# Fitting a helical minibinder to ribosomal protein uL23c

A binder for this site on the large ribosomal subunit protein uL23c of Guillardia theta has to cover an uneven hydrophobic surface. Aromatic and aliphatic side chains come together from helices, strands and loops, with charged residues and backbone groups among them. The problem is to bury the nonpolar surface without stranding polar groups that would otherwise bond to water.

Target sequence: MHALIDLVKYPLITDKATRLLELNQYTFLTSRVATKTDIKNAIEFLFNVKVISINTCLLPLKRKRLGKFVGSKPRYKKAVVTLEKNNTINLFSEN

Starting minibinder, 84 residues: DEELRKRKKKRFTMNIGRHTERMALDAIEETKSPRKRRKFKRLLRMVRKRMRQVKRAKTYEEAQRLFYKIMDIMKETMETKNSN

A model of the two together, with the target as the first chain:
């Protein structure tokens, strides 16, 4: 159970991701190895919500900056999570 | 079970905090705007303070409030990076 939380890294709050909130869709950065089931279980446990669907895509490799120390870095996965009707995740305080 | 939910909320909140800290540190180094640099330094201090509070949090409700505060700091950091 604890490992599932480590697979979901943090929510993305780009302009596109913010617009998806209107559709009850929430975007998270996840580990490449996280399956849709892993992400579903982690989100449902962490936020106490019901997940209907998850769409994932692999993000482009980001080079770690420092020039001469370029190693192979794990690619991250973007997960767009759709919640059941009337289920929401409050990412920000209402204040 | 409540203790487990609290621990996982704290851990997830710390991940967000560490990401925000890194983002602010990188921005301090990279920005050419003195105004933005000052703002990034303030945001860095804010997120570090909240992260220390997360480590000390004793209840799920306390962790949840700190989650919101750190999310707000992350949002402001992203907006500052994207402003002109």
């Amino acid at each position: 159970m604890h490992a599932l939380i480590d697979l979901v890294k943090y929510p993305l709050i780009t302009d596109k991701a913010t617009r998806l909130l209107e559709l009850n869709q929430y975007t998270f950065l996840t580990s490449r190895v996280a399956t849709k089931t892993d992400i579903k279980n982690a989100i449902e446990f962490l936020f106490n919500v019901k997940v209907i669907s998850i769409n994932t895509c692999l993000l482009p490799l980001k080079r770690k900056r420092l020039g001469k120390f370029v190693g192979s870095k794990p690619r991250y996965k973007k997960a767009v999570v759709t919640l059941e009707k009337n289920n929401t995740i409050n990412l920000f305080s209402e204040n | 079970d409540e203790e487990l939910r609290k621990r996982k909320k704290k851990r997830f909140t710390m991940n967000i905090g560490r990401h925000t800290e890194r983002m602010a540190l990188d921005a301090i180094e990279e920005t050419k705007s003195p105004r933005k640099r000052r703002k990034f330094k303030r945001l860095l201090r804010m997120v570090r303070k909240r992260m220390r509070q997360v480590k000390r949090a004793k209840t799920y409700e306390e962790a949840q409030r700190l989650f919101y505060k750190i999310m707000d700091i992350m949002k402001e950091t992203m907006e500052t990076k994207n402003s002109n």

Every structure and binding outcome described here is computed, and none has been measured.

The binder engages through helices 1 and 3. From helix 1, Leu4, Arg5 and Lys8 gather around target Phe45, Arg11 pairs with target Asp6, and Phe12 lies among target Ile5, Val8, Tyr10, Phe28, Leu46 and Phe47. Helix 3 faces target Pro11, Ile13, Phe47 and the loop from Asn90 to Ser93. Each variant is built on, and compared with, the best design so far, the incumbent.

## 1. Phe67→Tyr

Phe67→Tyr is predicted to bind about as well as the incumbent. The binder's phenylalanine, on helix 3, rests against target Phe47 and Leu91. Tyrosine only grazes those residues, along with target Pro11 and Asn90, so the hydroxyl appears to be tolerated without adding anything useful. Phe67 stays.

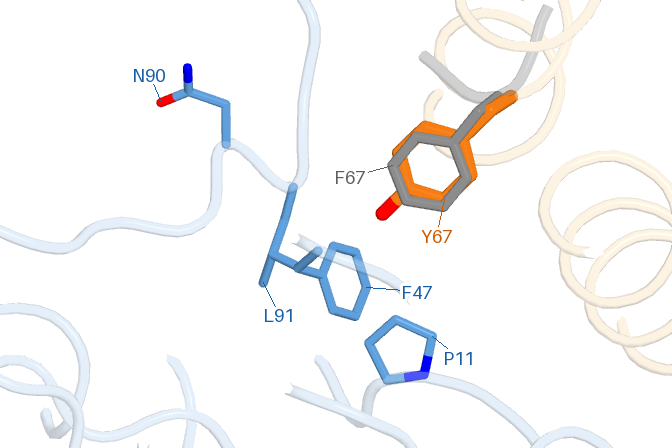
Phe67→Tyr, with the old side chain in gray, the new one in orange, and target Pro11, Phe47, Asn90 and Leu91 in blue. Here and below, any dashes link polar atoms that lie close in one sampled model; the text counts only contacts that most of the models share.

## 2. Phe67→Ile

The Phe67→Ile change hurts predicted binding. Where the ring lay against target Phe47 and Leu91, the isoleucine cannot be reliably placed. Since tyrosine is tolerated, the likely lesson is that hydrophobicity alone is insufficient, and a short, branched side chain lacks the reach and flat face of a ring. The change is dropped.

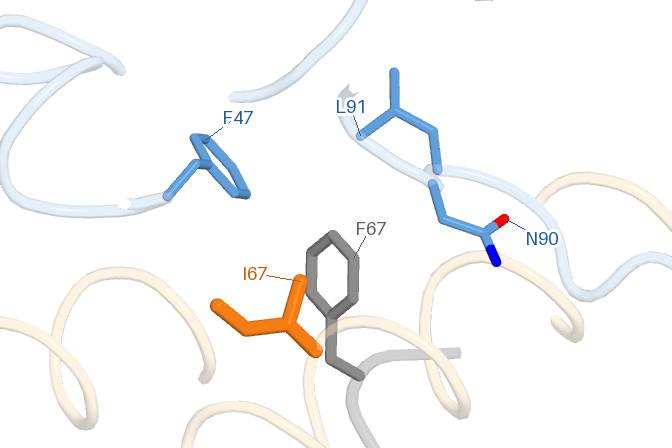
Phe67→Ile beside target Phe47, Asn90 and Leu91.

## 3. Tyr68→Met/Asp72→Pro/Lys75→Glu

For Tyr68→Met/Asp72→Pro/Lys75→Glu, computed affinity declines steeply from the incumbent. Binder Tyr68 lies along the target loop from Asn90 to Ser93, Asp72 brushes that loop, and Lys75 leans on target Ile13 and Phe92. The variant has no dependable docked structure and is set aside. Proline could distort helix 3, but its effect cannot be separated from the lost ring or the reversed charge.

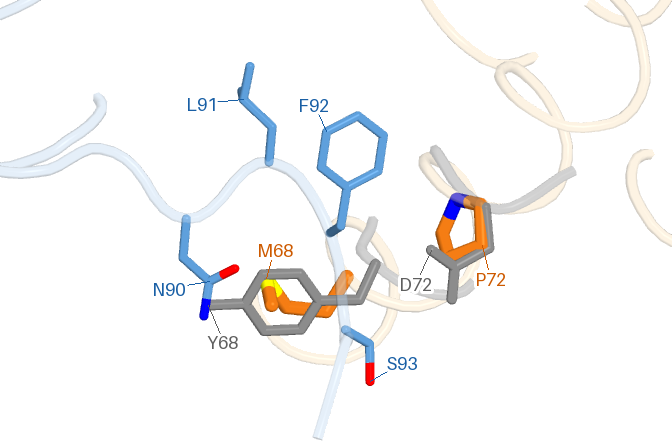
Tyr68→Met/Asp72→Pro along target Asn90, Leu91, Phe92 and Ser93.

## 4. Lys9→Val/Met71→Arg/Met78→Ile

The Lys9→Val/Met71→Arg/Met78→Ile changes seem to hurt modelled binding. In the incumbent, Lys9 skims target Leu46 and Phe47, Met71 nestles among target Pro11, Leu91 and Phe92, and Met78 meets target Ile13. The new arrangement is uncertain. Putting a charge into the nonpolar surroundings of binder position 71 is a plausible cost, though the other changes may contribute. None is kept.

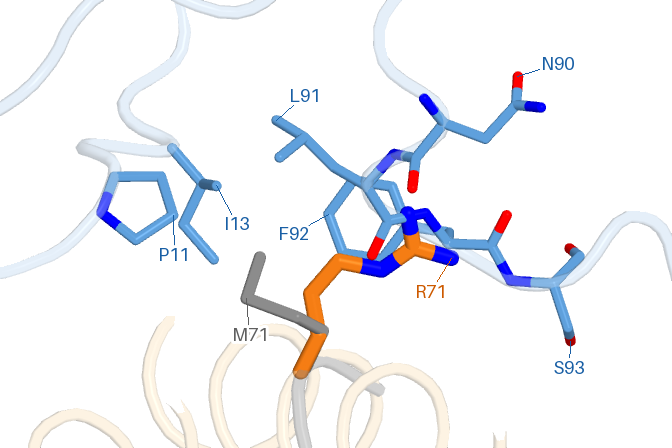
Met71→Arg, laid onto the earlier design's pose, near target Pro11, Ile13, Leu91 and Phe92.

## 5. Tyr68→Arg

Tyr68→Arg is predicted to bind far more strongly than the incumbent. Arginine covers the same target residues as tyrosine, Asn90 through Ser93, presumably using its long aliphatic stem. The differences appear elsewhere: binder Asp72 gains a hydrogen bond to the backbone of target Ser93, and binder Lys9 and Tyr60 both bond to the backbone of target Leu46. This suggests that the binder as a whole seats better. The Arg68 design becomes the incumbent.

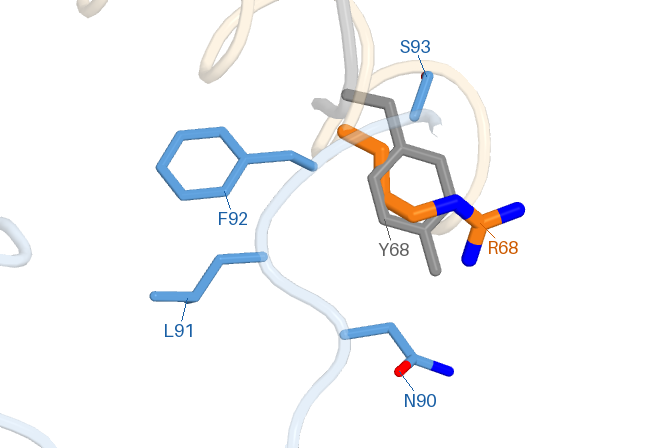
Tyr68→Arg against target Asn90, Leu91, Phe92 and Ser93.

## 6. Met74→Gln

The Met74→Gln change weakens predicted binding. Both side chains reach from helix 3 to target Ile13, but an amide is probably a poorer partner for isoleucine than a thioether. Binder Phe67 picks up target Pro11, while binder Lys9 loses its hydrogen bond to the backbone of target Leu46. Methionine is retained.

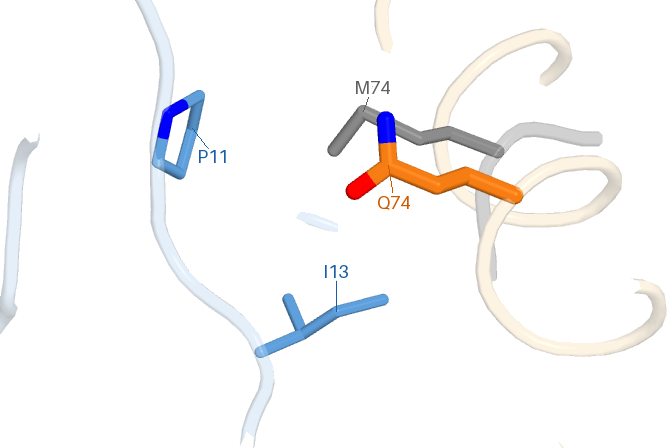
Met74→Gln next to target Pro11 and Ile13.

## 7. Met71→Val

With Met71→Val, computed affinity falls below that of the incumbent. Valine still touches target Pro11, Leu91 and Phe92, but binder Met74 leaves target Ile13 for Tyr10 and Pro11, as though making up for missing volume. Binder Asn15 also gains a hydrogen bond to target Asp6. The shorter side chain probably fills its place less well, and Met71 stays.

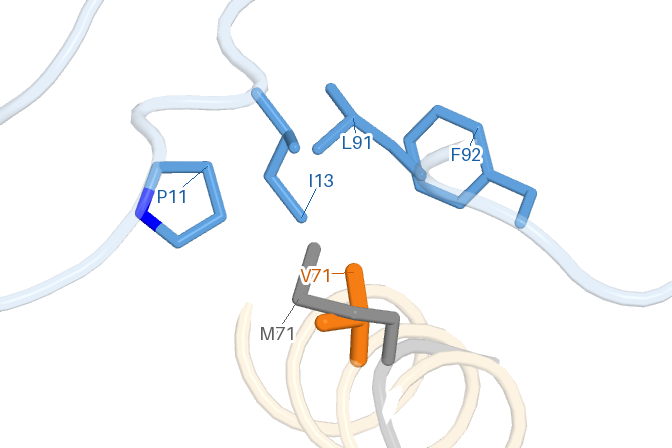
Met71→Val among target Pro11, Ile13, Leu91 and Phe92.

## 8. Lys69→Arg/Met71→Val

Lys69→Arg/Met71→Val seems to hurt badly in the prediction. Binder position 69 only brushes target Ser93 with either side chain. Val71 keeps target Leu91 and Phe92 but this time loses Pro11, while binder Lys8 gains a hydrogen bond to target His2. Valine is already unfavorable alone, and the contacts do not clearly show why adding arginine deepens the loss. The pair is discarded.

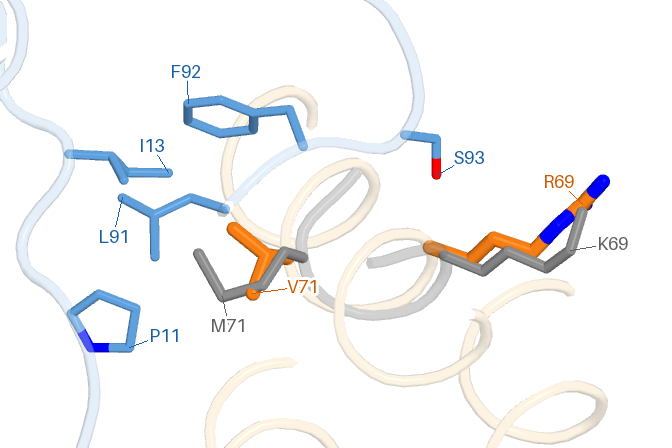
Lys69→Arg/Met71→Val with target Pro11, Ile13, Leu91, Phe92 and Ser93.

## 9. His19→Phe

Against the incumbent, His19→Phe is computed to be weaker. Either ring, projecting from helix 1, lies against target Tyr10, so the contacts leave the result unexplained. The smaller, polar imidazole may be a better neighbor for the tyrosine hydroxyl. His19 remains.

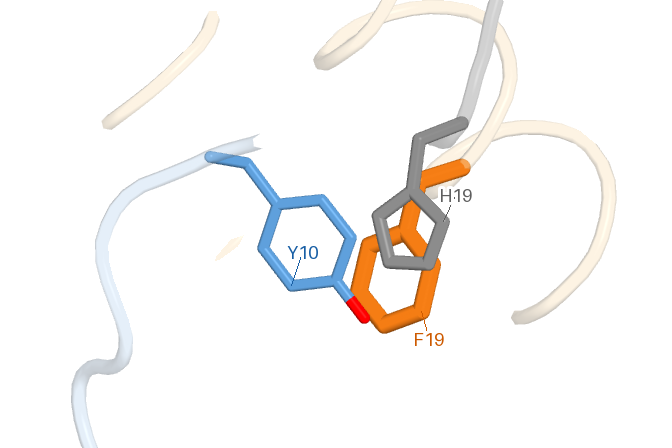
His19→Phe beside target Tyr10.

## 10. His19→Leu/Arg68→Leu/Asp72→His

The His19→Leu/Arg68→Leu/Asp72→His changes severely hurt predicted binding. They replace the histidine on target Tyr10, the arginine along the target loop, and the aspartate that hydrogen bonds to both backbone and side chain of target Ser93. No trustworthy bound geometry emerges. With both interface helices altered, the loss cannot be assigned to one change, and the incumbent stands.

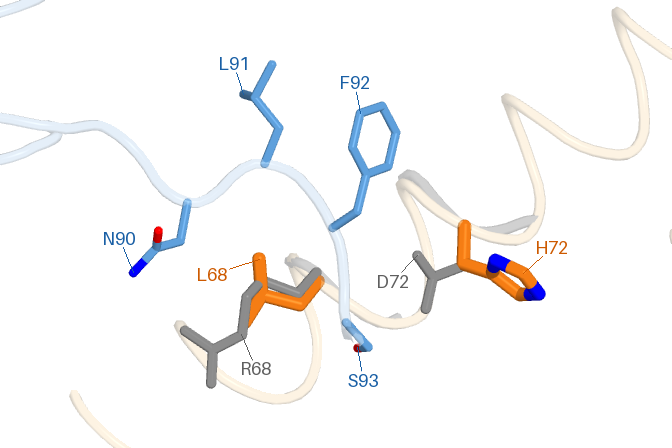
Arg68→Leu/Asp72→His, superposed on the earlier design's pose, along target Asn90 to Ser93.

## 11. Tyr60→Phe/Phe67→Val

For Tyr60→Phe/Phe67→Val, expected affinity drops far below the incumbent's. Binder position 60 loses the hydroxyl available for its bond to the backbone of target Leu46, and position 67 loses the ring against target Phe47 and Leu91. The variant's placement is unresolved. That echoes isoleucine at position 67, although the missing hydroxyl may share responsibility. Neither change is carried forward.

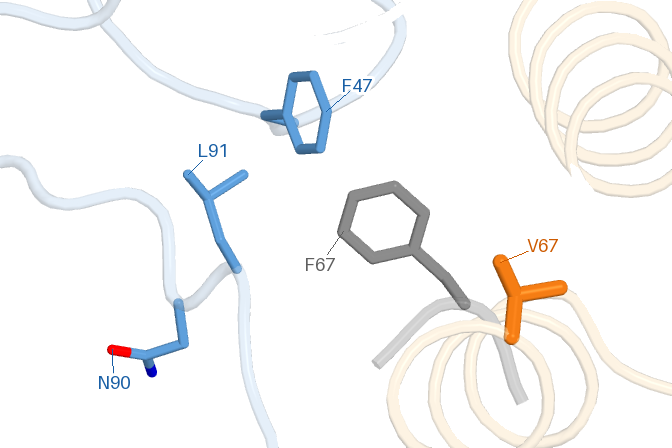
Phe67→Val, laid onto the earlier design's pose, near target Phe47, Asn90 and Leu91.

## 12. Lys69→His

The Lys69→His change seems to do nothing appreciable to modelled binding. Histidine, like lysine, makes only glancing contact with target Ser93, as befits a position on the margin of the interface. A hydrogen bond from binder Lys8 to target His2 appears without evident benefit. Lys69 stays.

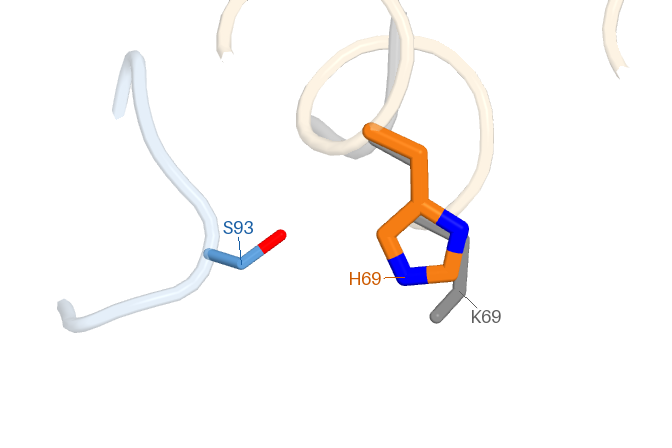
Lys69→His near target Ser93.

## 13. Met71→Trp

Met71→Trp is predicted to be much weaker than the incumbent. Methionine fits among target Pro11, Leu91 and Phe92, whereas the tryptophan variant finds no convincing way to dock. A rigid indole is probably too bulky. Taken with valine, this points to a space that suits a flexible nonpolar chain of intermediate size, and Met71 is kept.

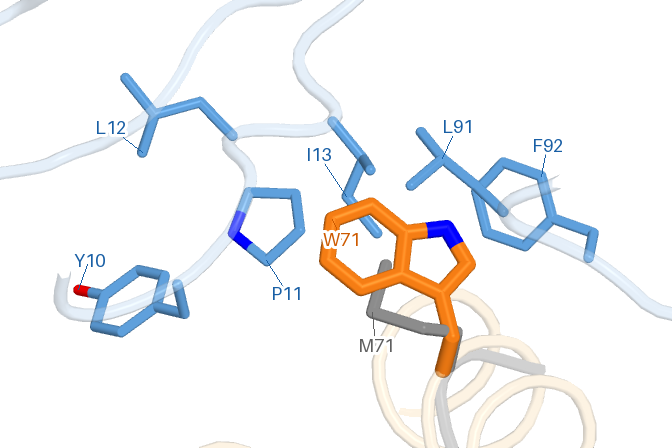
Met71→Trp, superposed on the earlier design's pose, with target Tyr10 to Ile13, Leu91 and Phe92.

## 14. Glu30→Tyr

The Glu30→Tyr change is neutral for predicted binding. This position lies far along binder helix 1, and neither side chain holds a persistent contact with the target. An added ring presumably offers little without a surface to bury against, and it is not adopted.

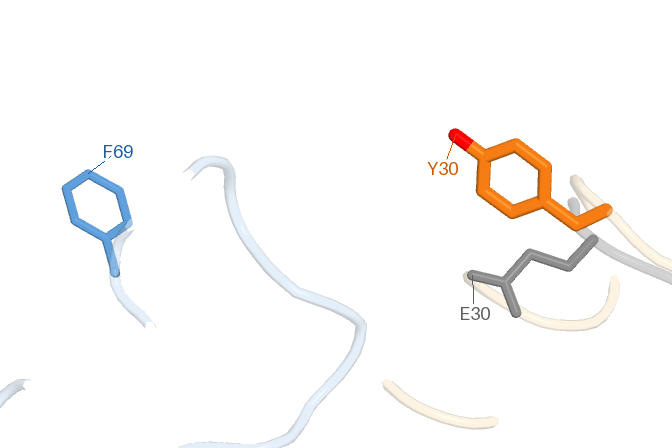
Glu30→Tyr shown with target Phe69.

## 15. Ile16→Thr/Met78→Gln

With Ile16→Thr/Met78→Gln, computed affinity improves greatly over the incumbent. On helix 1, Ile16 touches target Tyr10 and Pro11, while threonine keeps only Tyr10. On helix 3, Gln78 only skims target Ile13, where methionine lay against it.

Binder Phe12 meanwhile gains target Lys9, Pro11 and Phe28 and releases Ile5. Binder Lys8 loses target His2, and binder Lys9 loses its bond to the backbone of target Leu46. One reading is that the smaller threonine lets Phe12 settle toward the target's strands, but neither change is tested alone. Both enter the new incumbent.

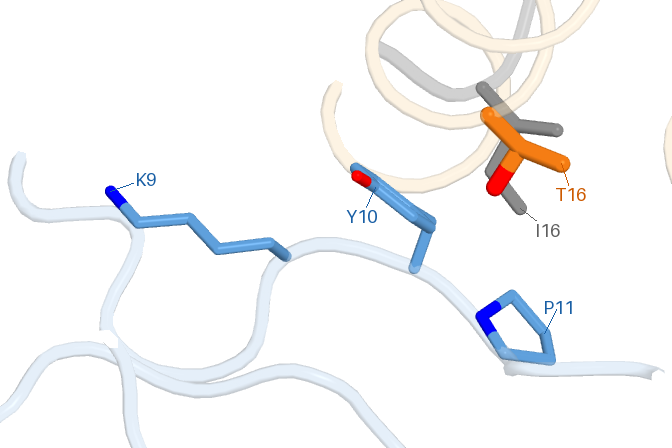
Ile16→Thr against target Lys9, Tyr10 and Pro11.

## 16. Leu4→Tyr/Thr16→Pro/His19→Ala

Leu4→Tyr/Thr16→Pro/His19→Ala seems to do great harm to predicted binding. In the incumbent, Leu4 rests on target Phe45, and Thr16 and His19 both contact target Tyr10, the histidine now also through a hydrogen bond. The variant cannot be positioned with confidence. Proline may disrupt helix 1, and alanine cannot make the histidine's bond, but the individual costs are unknown. All three changes are dropped.

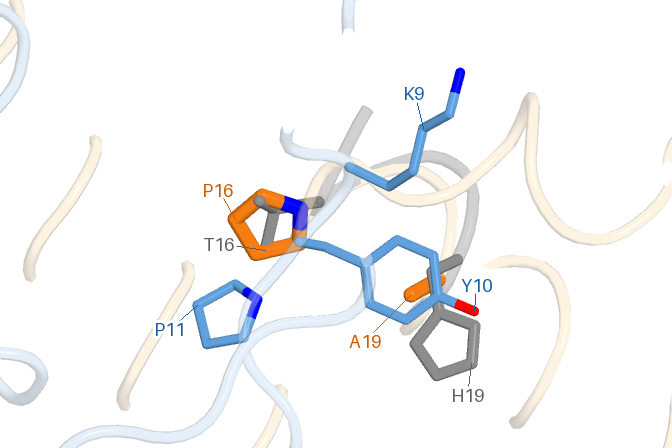
Thr16→Pro/His19→Ala, laid onto the earlier design's pose, by target Lys9, Tyr10 and Pro11.

## 17. Arg11→Pro

Relative to the incumbent, Arg11→Pro is modelled as weaker. The salt bridge to target Asp6 gives way to a nonpolar contact with target Ile5. Binder Lys8 reaches target Leu4, and binder Arg5 loses a hydrogen bond to the backbone of target Phe45. Both the missing charge pair and proline's strain on helix 1 could contribute. Arg11 stays.

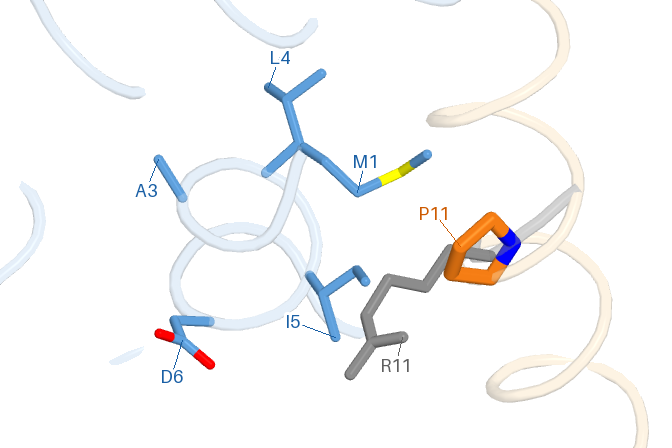
Arg11→Pro facing target Met1, Ala3, Leu4, Ile5 and Asp6.

## 18. Lys8→Met/Tyr60→Ile/Arg68→Phe

The Lys8→Met/Tyr60→Ile/Arg68→Phe changes are together about neutral for predicted binding. Binder Lys8 lies on target Phe45 alone, whereas methionine adds target Leu4, Ile5, Ala42 and Leu46, and nearby helix 1 residues gain contacts too. On helix 3, Ile60 gives up the bond to the backbone of target Leu46. Phe68 covers the same loop as arginine, but binder Asp72 loses its bonds to target Ser93, and binder Phe67 leaves target Phe47. Gains on one helix may offset losses on the other, and the incumbent is unchanged.

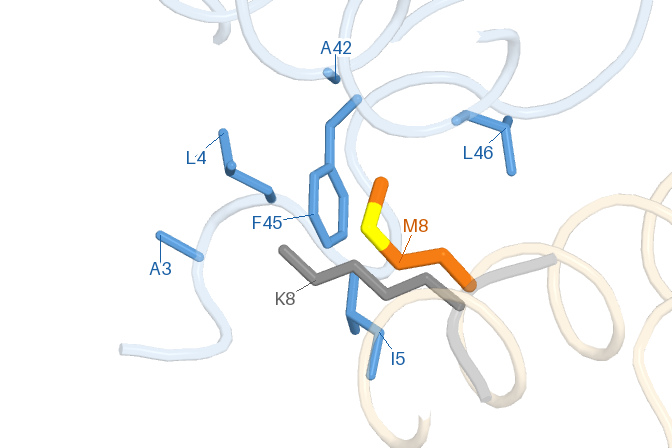
Lys8→Met among target Leu4, Ile5, Ala42, Phe45 and Leu46.

## 19. Leu4→Met/Lys8→Leu/Lys9→Phe

For Leu4→Met/Lys8→Leu/Lys9→Phe, computed affinity rises above the incumbent's. Binder Met4 keeps target Phe45 and adds His2. Binder Leu8 also keeps Phe45 while reaching target Met1, His2 and Ile5. Binder Phe9 settles onto target Leu46 and Phe47, which lysine only grazed. Fuller nonpolar coverage of this largely helical patch is the likely explanation, though the credit belongs to the set. All three changes are kept.

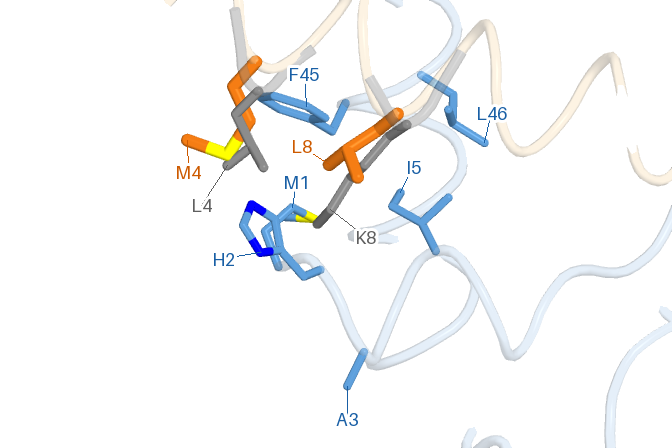
Leu4→Met/Lys8→Leu with target Met1, His2, Ile5, Phe45 and Leu46.

## The resulting design and what the target favors

The best design carries Leu4→Met/Lys8→Leu/Lys9→Phe/Ile16→Thr/Tyr68→Arg/Met78→Gln. It is predicted to bind far better than the start, with a confidently modelled interface.

Final sequence: DEEMRKRLFKRFTMNTGRHTERMALDAIEETKSPRKRRKFKRLLRMVRKRMRQVKRAKTYEEAQRLFRKIMDIMKETQETKNSN

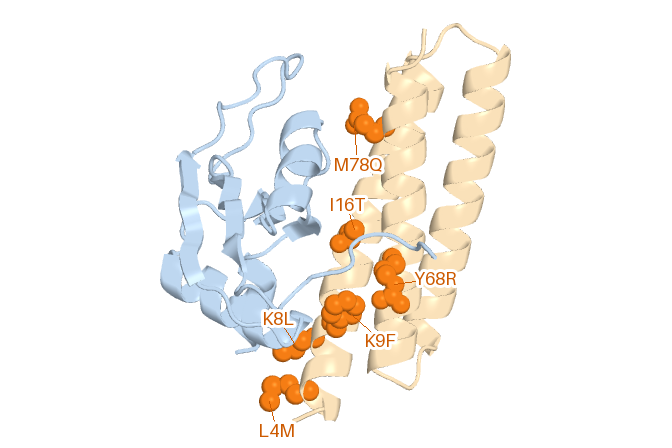
The whole final complex, with the target in pale blue, the binder in pale orange, and side chains that differ from the start as orange spheres.

On binder helix 1, the predictions favor nonpolar side chains at positions 4, 8 and 9, taken together, over target Ile5, Phe45, Leu46 and Phe47. Binder Phe12, never varied, sits centrally between that patch and the target's strands. Polar residues continue the face, with Arg11 paired to target Asp6 and Thr16 and His19 against target Tyr10. The support for Thr16 comes only in combination with Gln78.

On binder helix 3, they favor an aromatic ring at position 67 against target Phe47 and Leu91, methionine at 71 among target Pro11, Leu91 and Phe92, and methionine at 74 on target Ile13. Arginine is much preferred to tyrosine at 68, where it accompanies hydrogen bonds from binder Tyr60 and Asp72 to the target backbone, although phenylalanine is tolerated there in one combination. The single changes at peripheral positions 30 and 69 make little difference.

The predictions argue against short branched side chains at binder position 67, a much smaller or bulkier residue at 71, glutamine at 74 and phenylalanine at 19. Every variant with a proline introduced into an interface helix also fares worse. Overall, they favor nonpolar side chains sized to the space available, with polar ones kept where the target offers a charge or a hydrogen bond.